The target was the transcription regulator PadR N-terminal domain-containing protein, from bacteria.

Target sequence: MIRDIFLGFIRVHLLYHASKEAIFGLDMIRELERHGYQLSPGTLYPILHKLESEGYLTSEKRVFSGKVRKYYRTSDSGNEALKMATIQVVELIREIGIN

Starting binder sequence: SMNFSREELLEVVLEFMYYEYGAEEELLKLIEKMSKRELENFMRDMREPMKEFLRERGYEDILEALEEEEAEQ

Structure prediction before any mutation:
């Protein structure tokens, strides 16, 4: 189904952005909207949770405006997964014929 | 299906996001738009941290319902 394909792309987006800087959920909702994905918190936060539980993200709590906010970074294994996913995306684009 | 109103589940999810994720007003407003089904799915998808939160905060009835669903699967 098309939903599963898009969820896969969202996971790659999250790994990429978290590899460059610490991210948090609301910022990623806004960022993914710029890429054409309309995500609710009910979809995004479970994805972040699962990526962390699988070892692809690590998290830490930081104080923001007097409250604790959870920030994510891509782990070493997450960076390896991102690298492998990138190789497969390039191969897929080449096969489909989009230059 | 959990035997709780949307409003009861929403209160729990709002508190969960506020205390565990530091959700601010903009994010909480997005959560307030979630249907009962979406709230139930969110709780199931976030099962482990949700159970921990429910236990810590004394939401025993909702915790039992979530645990009962898990045992049926």
């Amino acid at each position: 189904m098309i939903r599963d394909i898009f969820l896969g792309f969202i996971r790659v987006h999250l790994l990429y952005h978290a590899s460059k800087e610490a991210i948090f959920g609301l910022d990623m909702i806004r960022e993914l909207e710029r890429h054409g994905y309309q995500l609710s918190p009910g979809t995004l936060y479970p994805i972040l949770h699962k990526l962390e539980s699988e070892g692809y993200l690590t998290s830490e709590k930081r104080v923001f405006s007097g409250k604790v906010r959870k920030y994510y970074r891509t782990s070493d294994s997450g960076n390896e997964a991102l690298k492998m996913a990138t190789i497969q995306v390039v191969e897929l684009i080449r096969e489909i014929g989009i230059n | 299906s959990m035997n709780f109103s949307r409003e009861e589940l929403l209160e729990v999810v709002l508190e969960f996001m506020y205390y565990e994720y530091g959700a601010e007003e903009e994010l909480l407003k997005l959560i307030e738009k979630m249907s009962k089904r979406e709230l139930e799915n969110f709780m199931r998808d976030m099962r482990e941290p949700m159970k921990e939160f429910l236990r810590e905060r004394g939401y025993e009835d909702i915790l039992e319902a979530l645990e009962e669903e898990e045992a049926e699967q």

All structures and binding outcomes here came from prediction, and none was measured.

## Mutant 1: p.Glu20Asp

Glu20, in the binder's first helix, formed a salt bridge with target Lys61. With p.Glu20Asp, the mutant ranked higher than the starting design and became the baseline, the best design so far. Asp20 only grazed target Lys61 and Lys70, but binder Tyr21 gained a backbone-to-backbone hydrogen bond with Lys70. The shorter side chain may have let the two backbones settle together, outweighing the lost salt bridge.

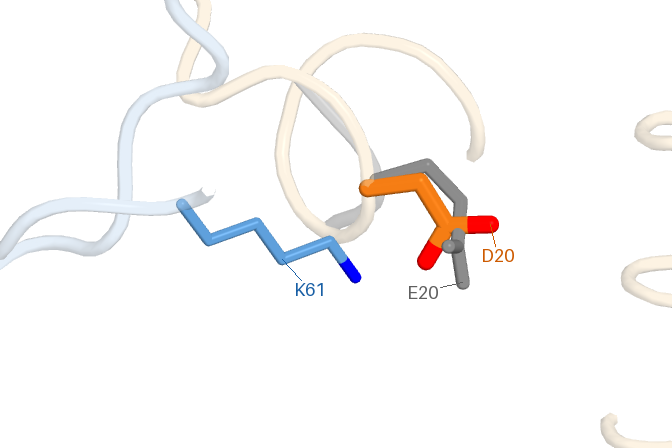
The p.Glu20Asp substitution near target Lys61, with the old side chain in gray, the new one in orange and target residues in blue. The close-ups each come from a single predicted structure, whose polar contacts are dashed; the description keeps to bonds found in a majority of the models.

## Mutant 2: p.Leu30Ile

The substitution p.Leu30Ile changed a second-helix leucine that rested against target Pro41. It ranked lower than the baseline. Ile30 still reached Pro41, but binder Met34 lost its contact with target Gly42. Isoleucine branches closer to the backbone, which perhaps disturbed the neighboring packing.

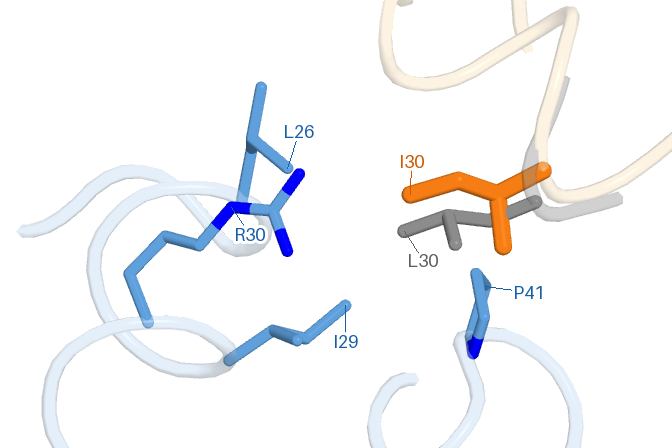
The p.Leu30Ile substitution with target Leu26, Ile29, Arg30 and Pro41.

## Mutant 3: p.Gly22Asn

In the loop after the binder's first helix, Gly22 lightly brushed target Phe24, Val68 and Arg69. Introducing p.Gly22Asn sent the design far lower in rank. Asn22 contacted target Val68 and hydrogen-bonded to Lys61, and binder Glu24 reached target Leu26, but binder Tyr21 lost its backbone bond to target Lys70. That bond probably depended on a turn best made by small, flexible glycine.

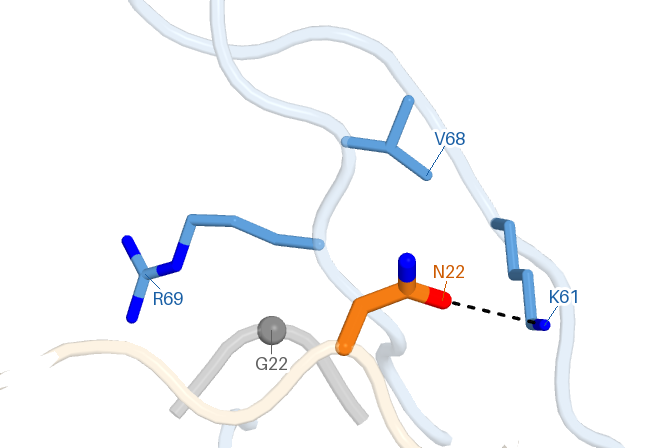
The p.Gly22Asn substitution with target Lys61, Val68 and Arg69.

## Mutant 4: p.Glu24Asp

Binder Glu24, in the same loop, made a salt bridge with target Arg69. The p.Glu24Asp mutant ranked about level with the baseline and was not kept. Asp24 preserved the bridge, suggesting that either acid could reach the arginine in this setting.

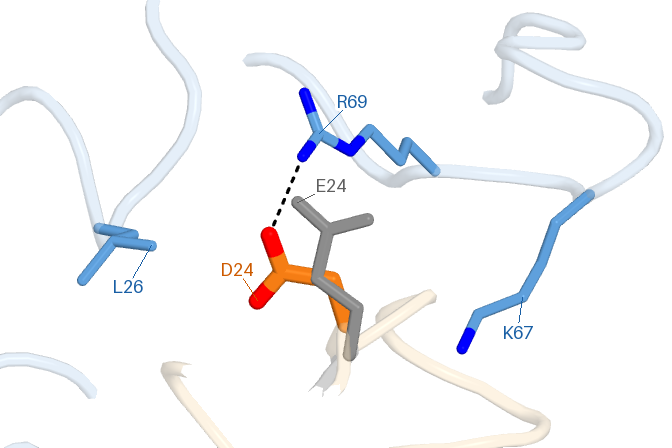
The p.Glu24Asp substitution with target Leu26, Lys67 and Arg69.

## Mutant 5: p.Tyr18Lys

The substitution p.Tyr18Lys replaced a first-helix tyrosine that lay against target Lys67. The mutant ranked higher and took over as the baseline. Lys18 made no lasting contact with the target, so the contacts did not explain the gain. Lysine may simply have suited an exposed helical position better.

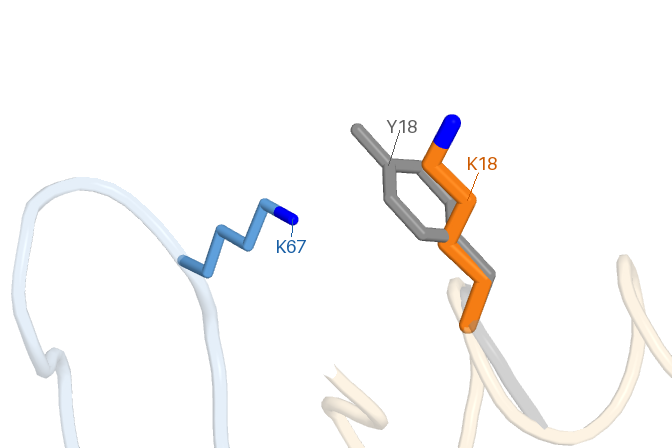
The p.Tyr18Lys substitution near target Lys67.

## Mutant 6: p.Met46Leu

From the binder's third helix, Met46 nestled against target Tyr45, Pro46 and His49. A far lower rank followed p.Met46Leu, and the baseline stood. Leu46 touched the same residues, leaving no obvious cause. Possibly the slender, flexible methionine fitted among these rings in a way that branched leucine could not.

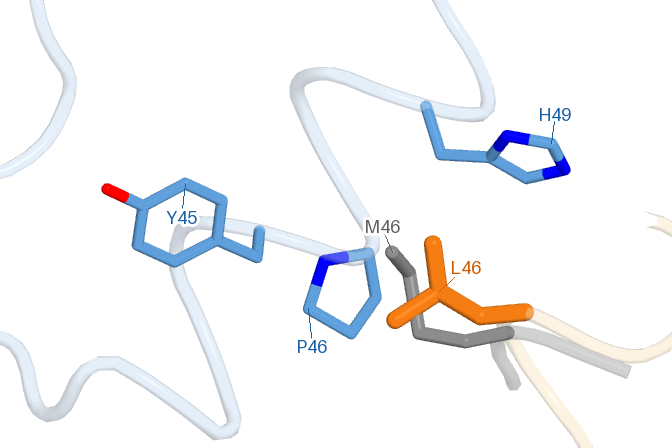
The p.Met46Leu substitution with target Tyr45, Pro46 and His49.

## Mutant 7: p.Met34Tyr

Met34, in the loop after the binder's second helix, covered target Gly42. The p.Met34Tyr mutant ranked far lower and could not be placed reliably on the target. Glycine lets a partner approach the backbone closely, and a rigid aromatic ring may have been too bulky for that approach.

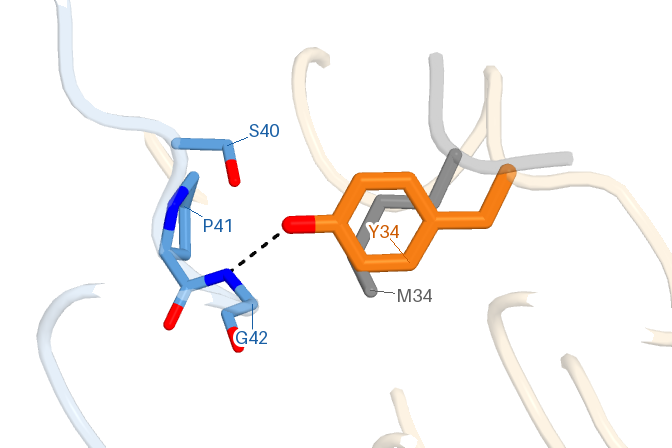
The p.Met34Tyr substitution with target Ser40, Pro41 and Gly42.

## Mutant 8: p.Glu26Leu

In the binder's second helix, Glu26 leaned on target Leu26 and formed a salt bridge with target Arg30. With p.Glu26Leu the design ranked far lower, and no dependable binding arrangement emerged. Leucine cannot pair with arginine's charge, so the salt bridge had probably helped to anchor this helix.

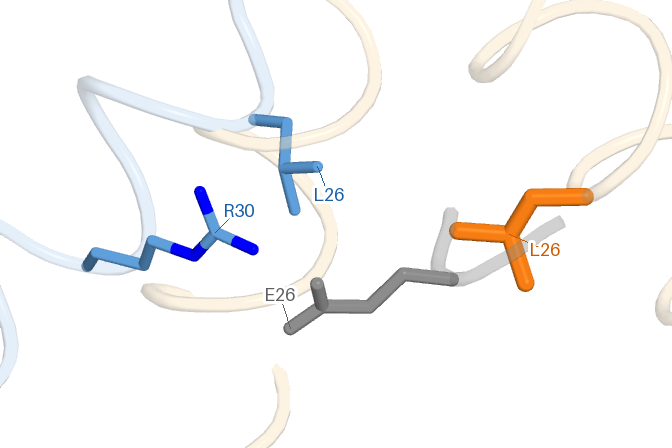
The p.Glu26Leu substitution, overlaid on the baseline pose, with target Leu26 and Arg30.

## Mutant 9: p.Met46Val

The substitution p.Met46Val returned to the binder methionine lying against target Tyr45, Pro46 and His49. This mutant ranked far lower, and its position on the target was uncertain. Valine is short and branched and favors helices less. Together with leucine, it suggested that being hydrophobic was not enough here.

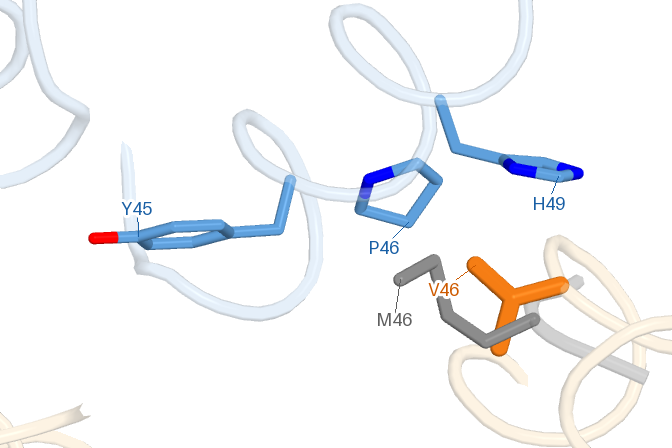
The p.Met46Val substitution with target Tyr45, Pro46 and His49.

## Mutant 10: p.Leu27Glu

Leu27, in the binder's second helix, sat against target Pro41 and Tyr45. Ranking higher, p.Leu27Glu became the new baseline. Glu27 kept those contacts, added target Leu26 and hydrogen-bonded to Tyr45, while binder Glu24 also came to rest on Leu26. Glutamate's methylene groups can lie along a hydrophobic surface, and the broader packing may have mattered more than the hydrogen bond.

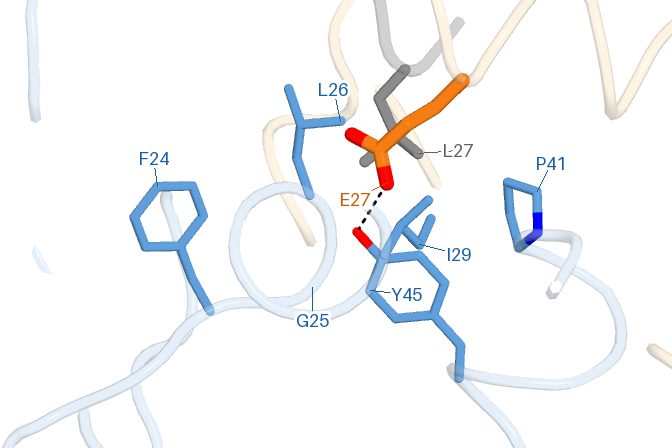
The p.Leu27Glu substitution with target Phe24, Gly25, Leu26, Ile29, Pro41 and Tyr45.

## Mutant 11: p.Asp45Glu

Asp45, in the binder's third helix, touched target Pro46. The rank was essentially unchanged by p.Asp45Glu, which was not carried forward. Glu45 met the same proline, so the extra length apparently found nothing further to engage.

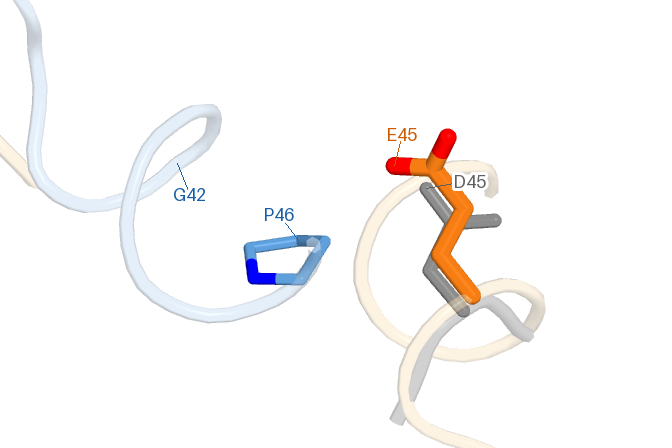
The p.Asp45Glu substitution with target Gly42 and Pro46.

## Mutant 12: p.Glu27Ile

Binder Glu27 contacted target Leu26, Pro41 and Tyr45, with a hydrogen bond to the tyrosine. The p.Glu27Ile mutant ranked about the same, so glutamate stayed. Ile27 kept the packing without the hydrogen bond, and binder Phe42 gained contact with target Tyr45. Covering this patch therefore seemed to count for more than charge or polarity.

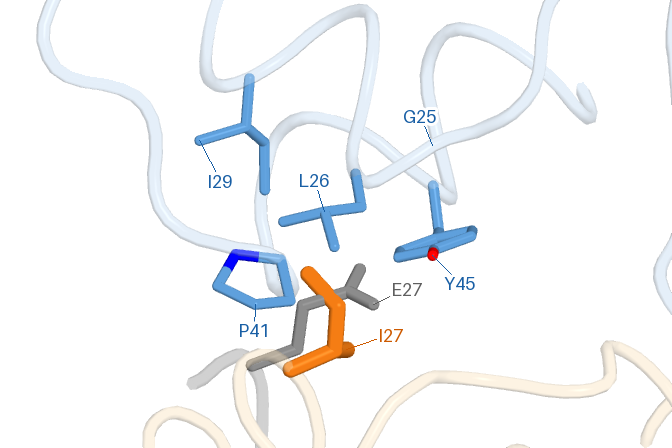
The p.Glu27Ile substitution with target Gly25, Leu26, Ile29, Pro41 and Tyr45.

## Mutant 13: p.Glu27Pro

Next, p.Glu27Pro replaced the same binder glutamate, which bridged target Leu26, Pro41 and Tyr45. The result ranked far lower than the baseline. Pro27 retained Leu26 and Pro41 but lost Tyr45, and binder Glu24 slipped off target Leu26. Proline's compact ring probably could not span the patch, and it may also have distorted the helix.

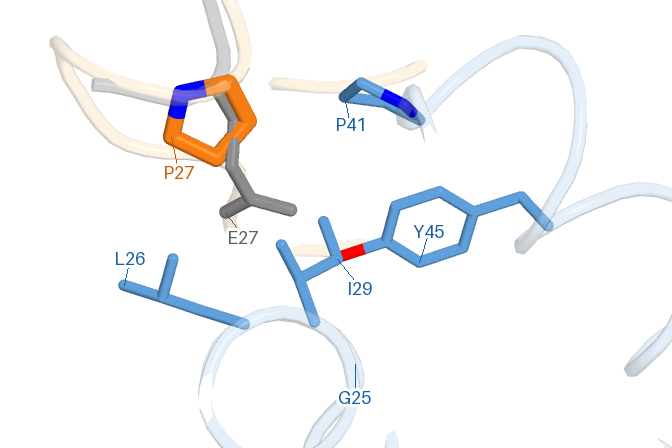
The p.Glu27Pro substitution with target Gly25, Leu26, Ile29, Pro41 and Tyr45.

## Mutant 14: p.Glu27Tyr

With p.Glu27Tyr, an aromatic ring took the binder glutamate's place against target Leu26, Pro41 and Tyr45. The design fell far lower in rank. Tyr27 contacted target Ile29, Pro41 and Tyr45 and hydrogen-bonded to the Pro41 backbone, but it left Leu26. Binder Ile31 lost contact with Pro41, while binder Met34 gained it. The large ring appeared to have pushed the surrounding packing out of register.

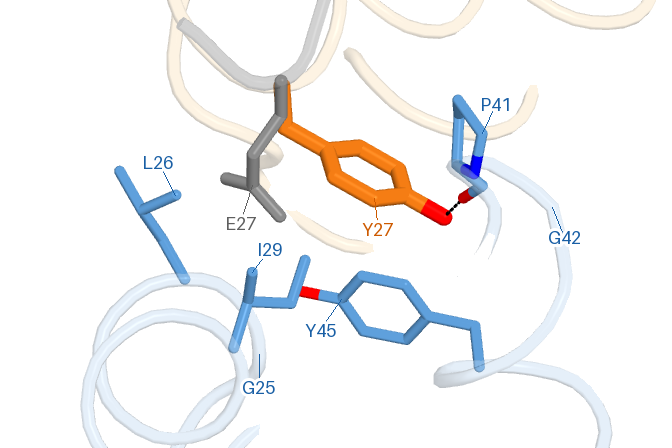
The p.Glu27Tyr substitution with target Gly25, Leu26, Ile29, Pro41, Gly42 and Tyr45.

## Mutant 15: p.Glu24Asp

The loop substitution p.Glu24Asp was tried again, now that binder Glu24 lay against target Leu26 as well as pairing with Arg69. This time it ranked lower and was set aside. Asp24 only skimmed target Leu26, Lys67 and Arg69, and the salt bridge was gone. The loop had perhaps shifted so that glutamate's length was needed, showing how a substitution's effect can depend on its background.

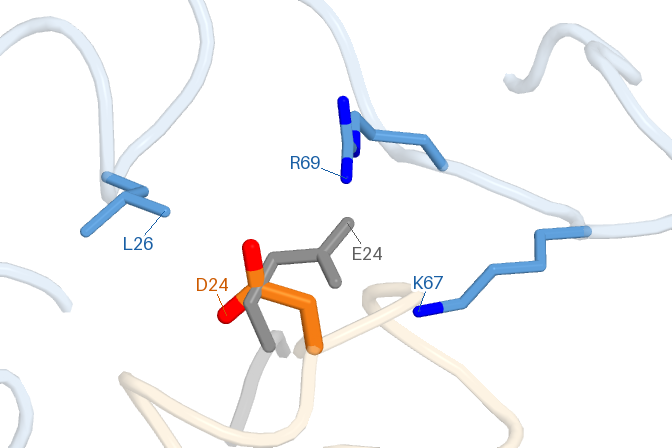
The p.Glu24Asp substitution with target Leu26, Lys67 and Arg69.

## Mutant 16: p.Met46Trp

The substitution p.Met46Trp put a large side chain where binder Met46 met target Tyr45, Pro46 and His49. It ranked far lower, with no trustworthy model of the complex. Since leucine and valine had also ranked far lower, the site seemed to favor methionine's particular length and flexibility.

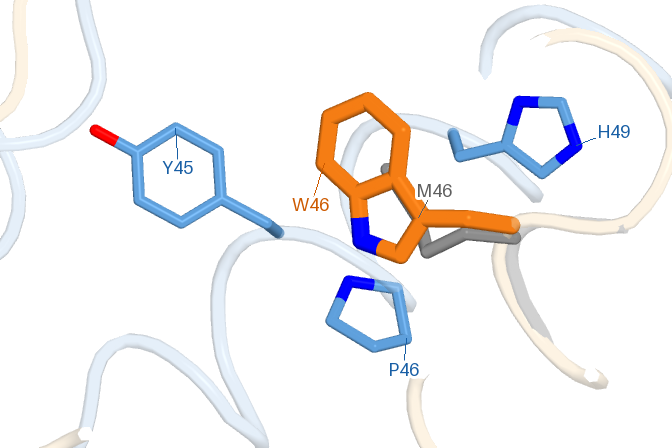
The p.Met46Trp substitution, overlaid on the baseline pose, with target Tyr45, Pro46 and His49.

## The resulting design

The best design was mutant 10, carrying p.Tyr18Lys + p.Glu20Asp + p.Leu27Glu. It ranked far higher than the starting binder, and its interface was predicted with confidence.

Final binder sequence: SMNFSREELLEVVLEFMKYDYGAEEEELKLIEKMSKRELENFMRDMREPMKEFLRERGYEDILEALEEEEAEQ

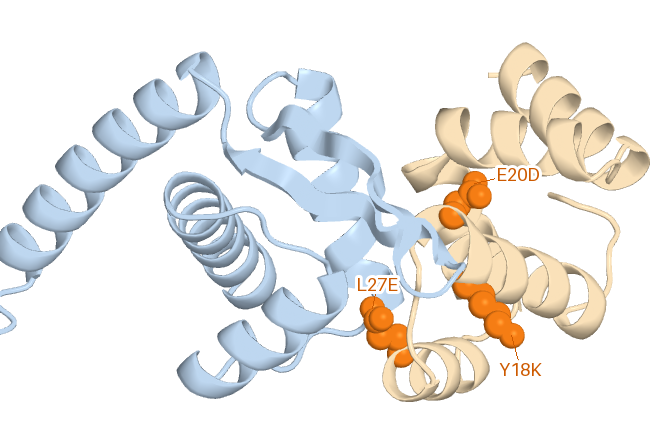
The final complex, with the target in pale blue, the binder in pale orange and side chains that differ from the start as orange spheres.

## What the target wanted from a binder

The predictions favored close packing over target Pro41, Gly42, Tyr45, Pro46 and His49. On the binder, this meant methionine at 34 and 46, leucine at 30, and a medium-sized residue at 27, glutamate or isoleucine, that also reached target Leu26. Either acid served at binder position 45. Binder Met17, Tyr21, Ile31, Phe42 and Pro49 completed this surface, although they were never varied.

At the edge, the predictions favored binder Glu24 and Glu26, paired with target Arg69 and Arg30 respectively, and glycine at binder position 22. Lysine at 18 and aspartate at 20 were preferred despite making little direct contact.

The predictions disfavored aromatic bulk at binder positions 27, 34 and 46, branched replacements at 30 and 46, proline at 27, asparagine at 22, and loss of the acid at 26. A new hydrogen bond did not compensate when the neighboring fit was disturbed.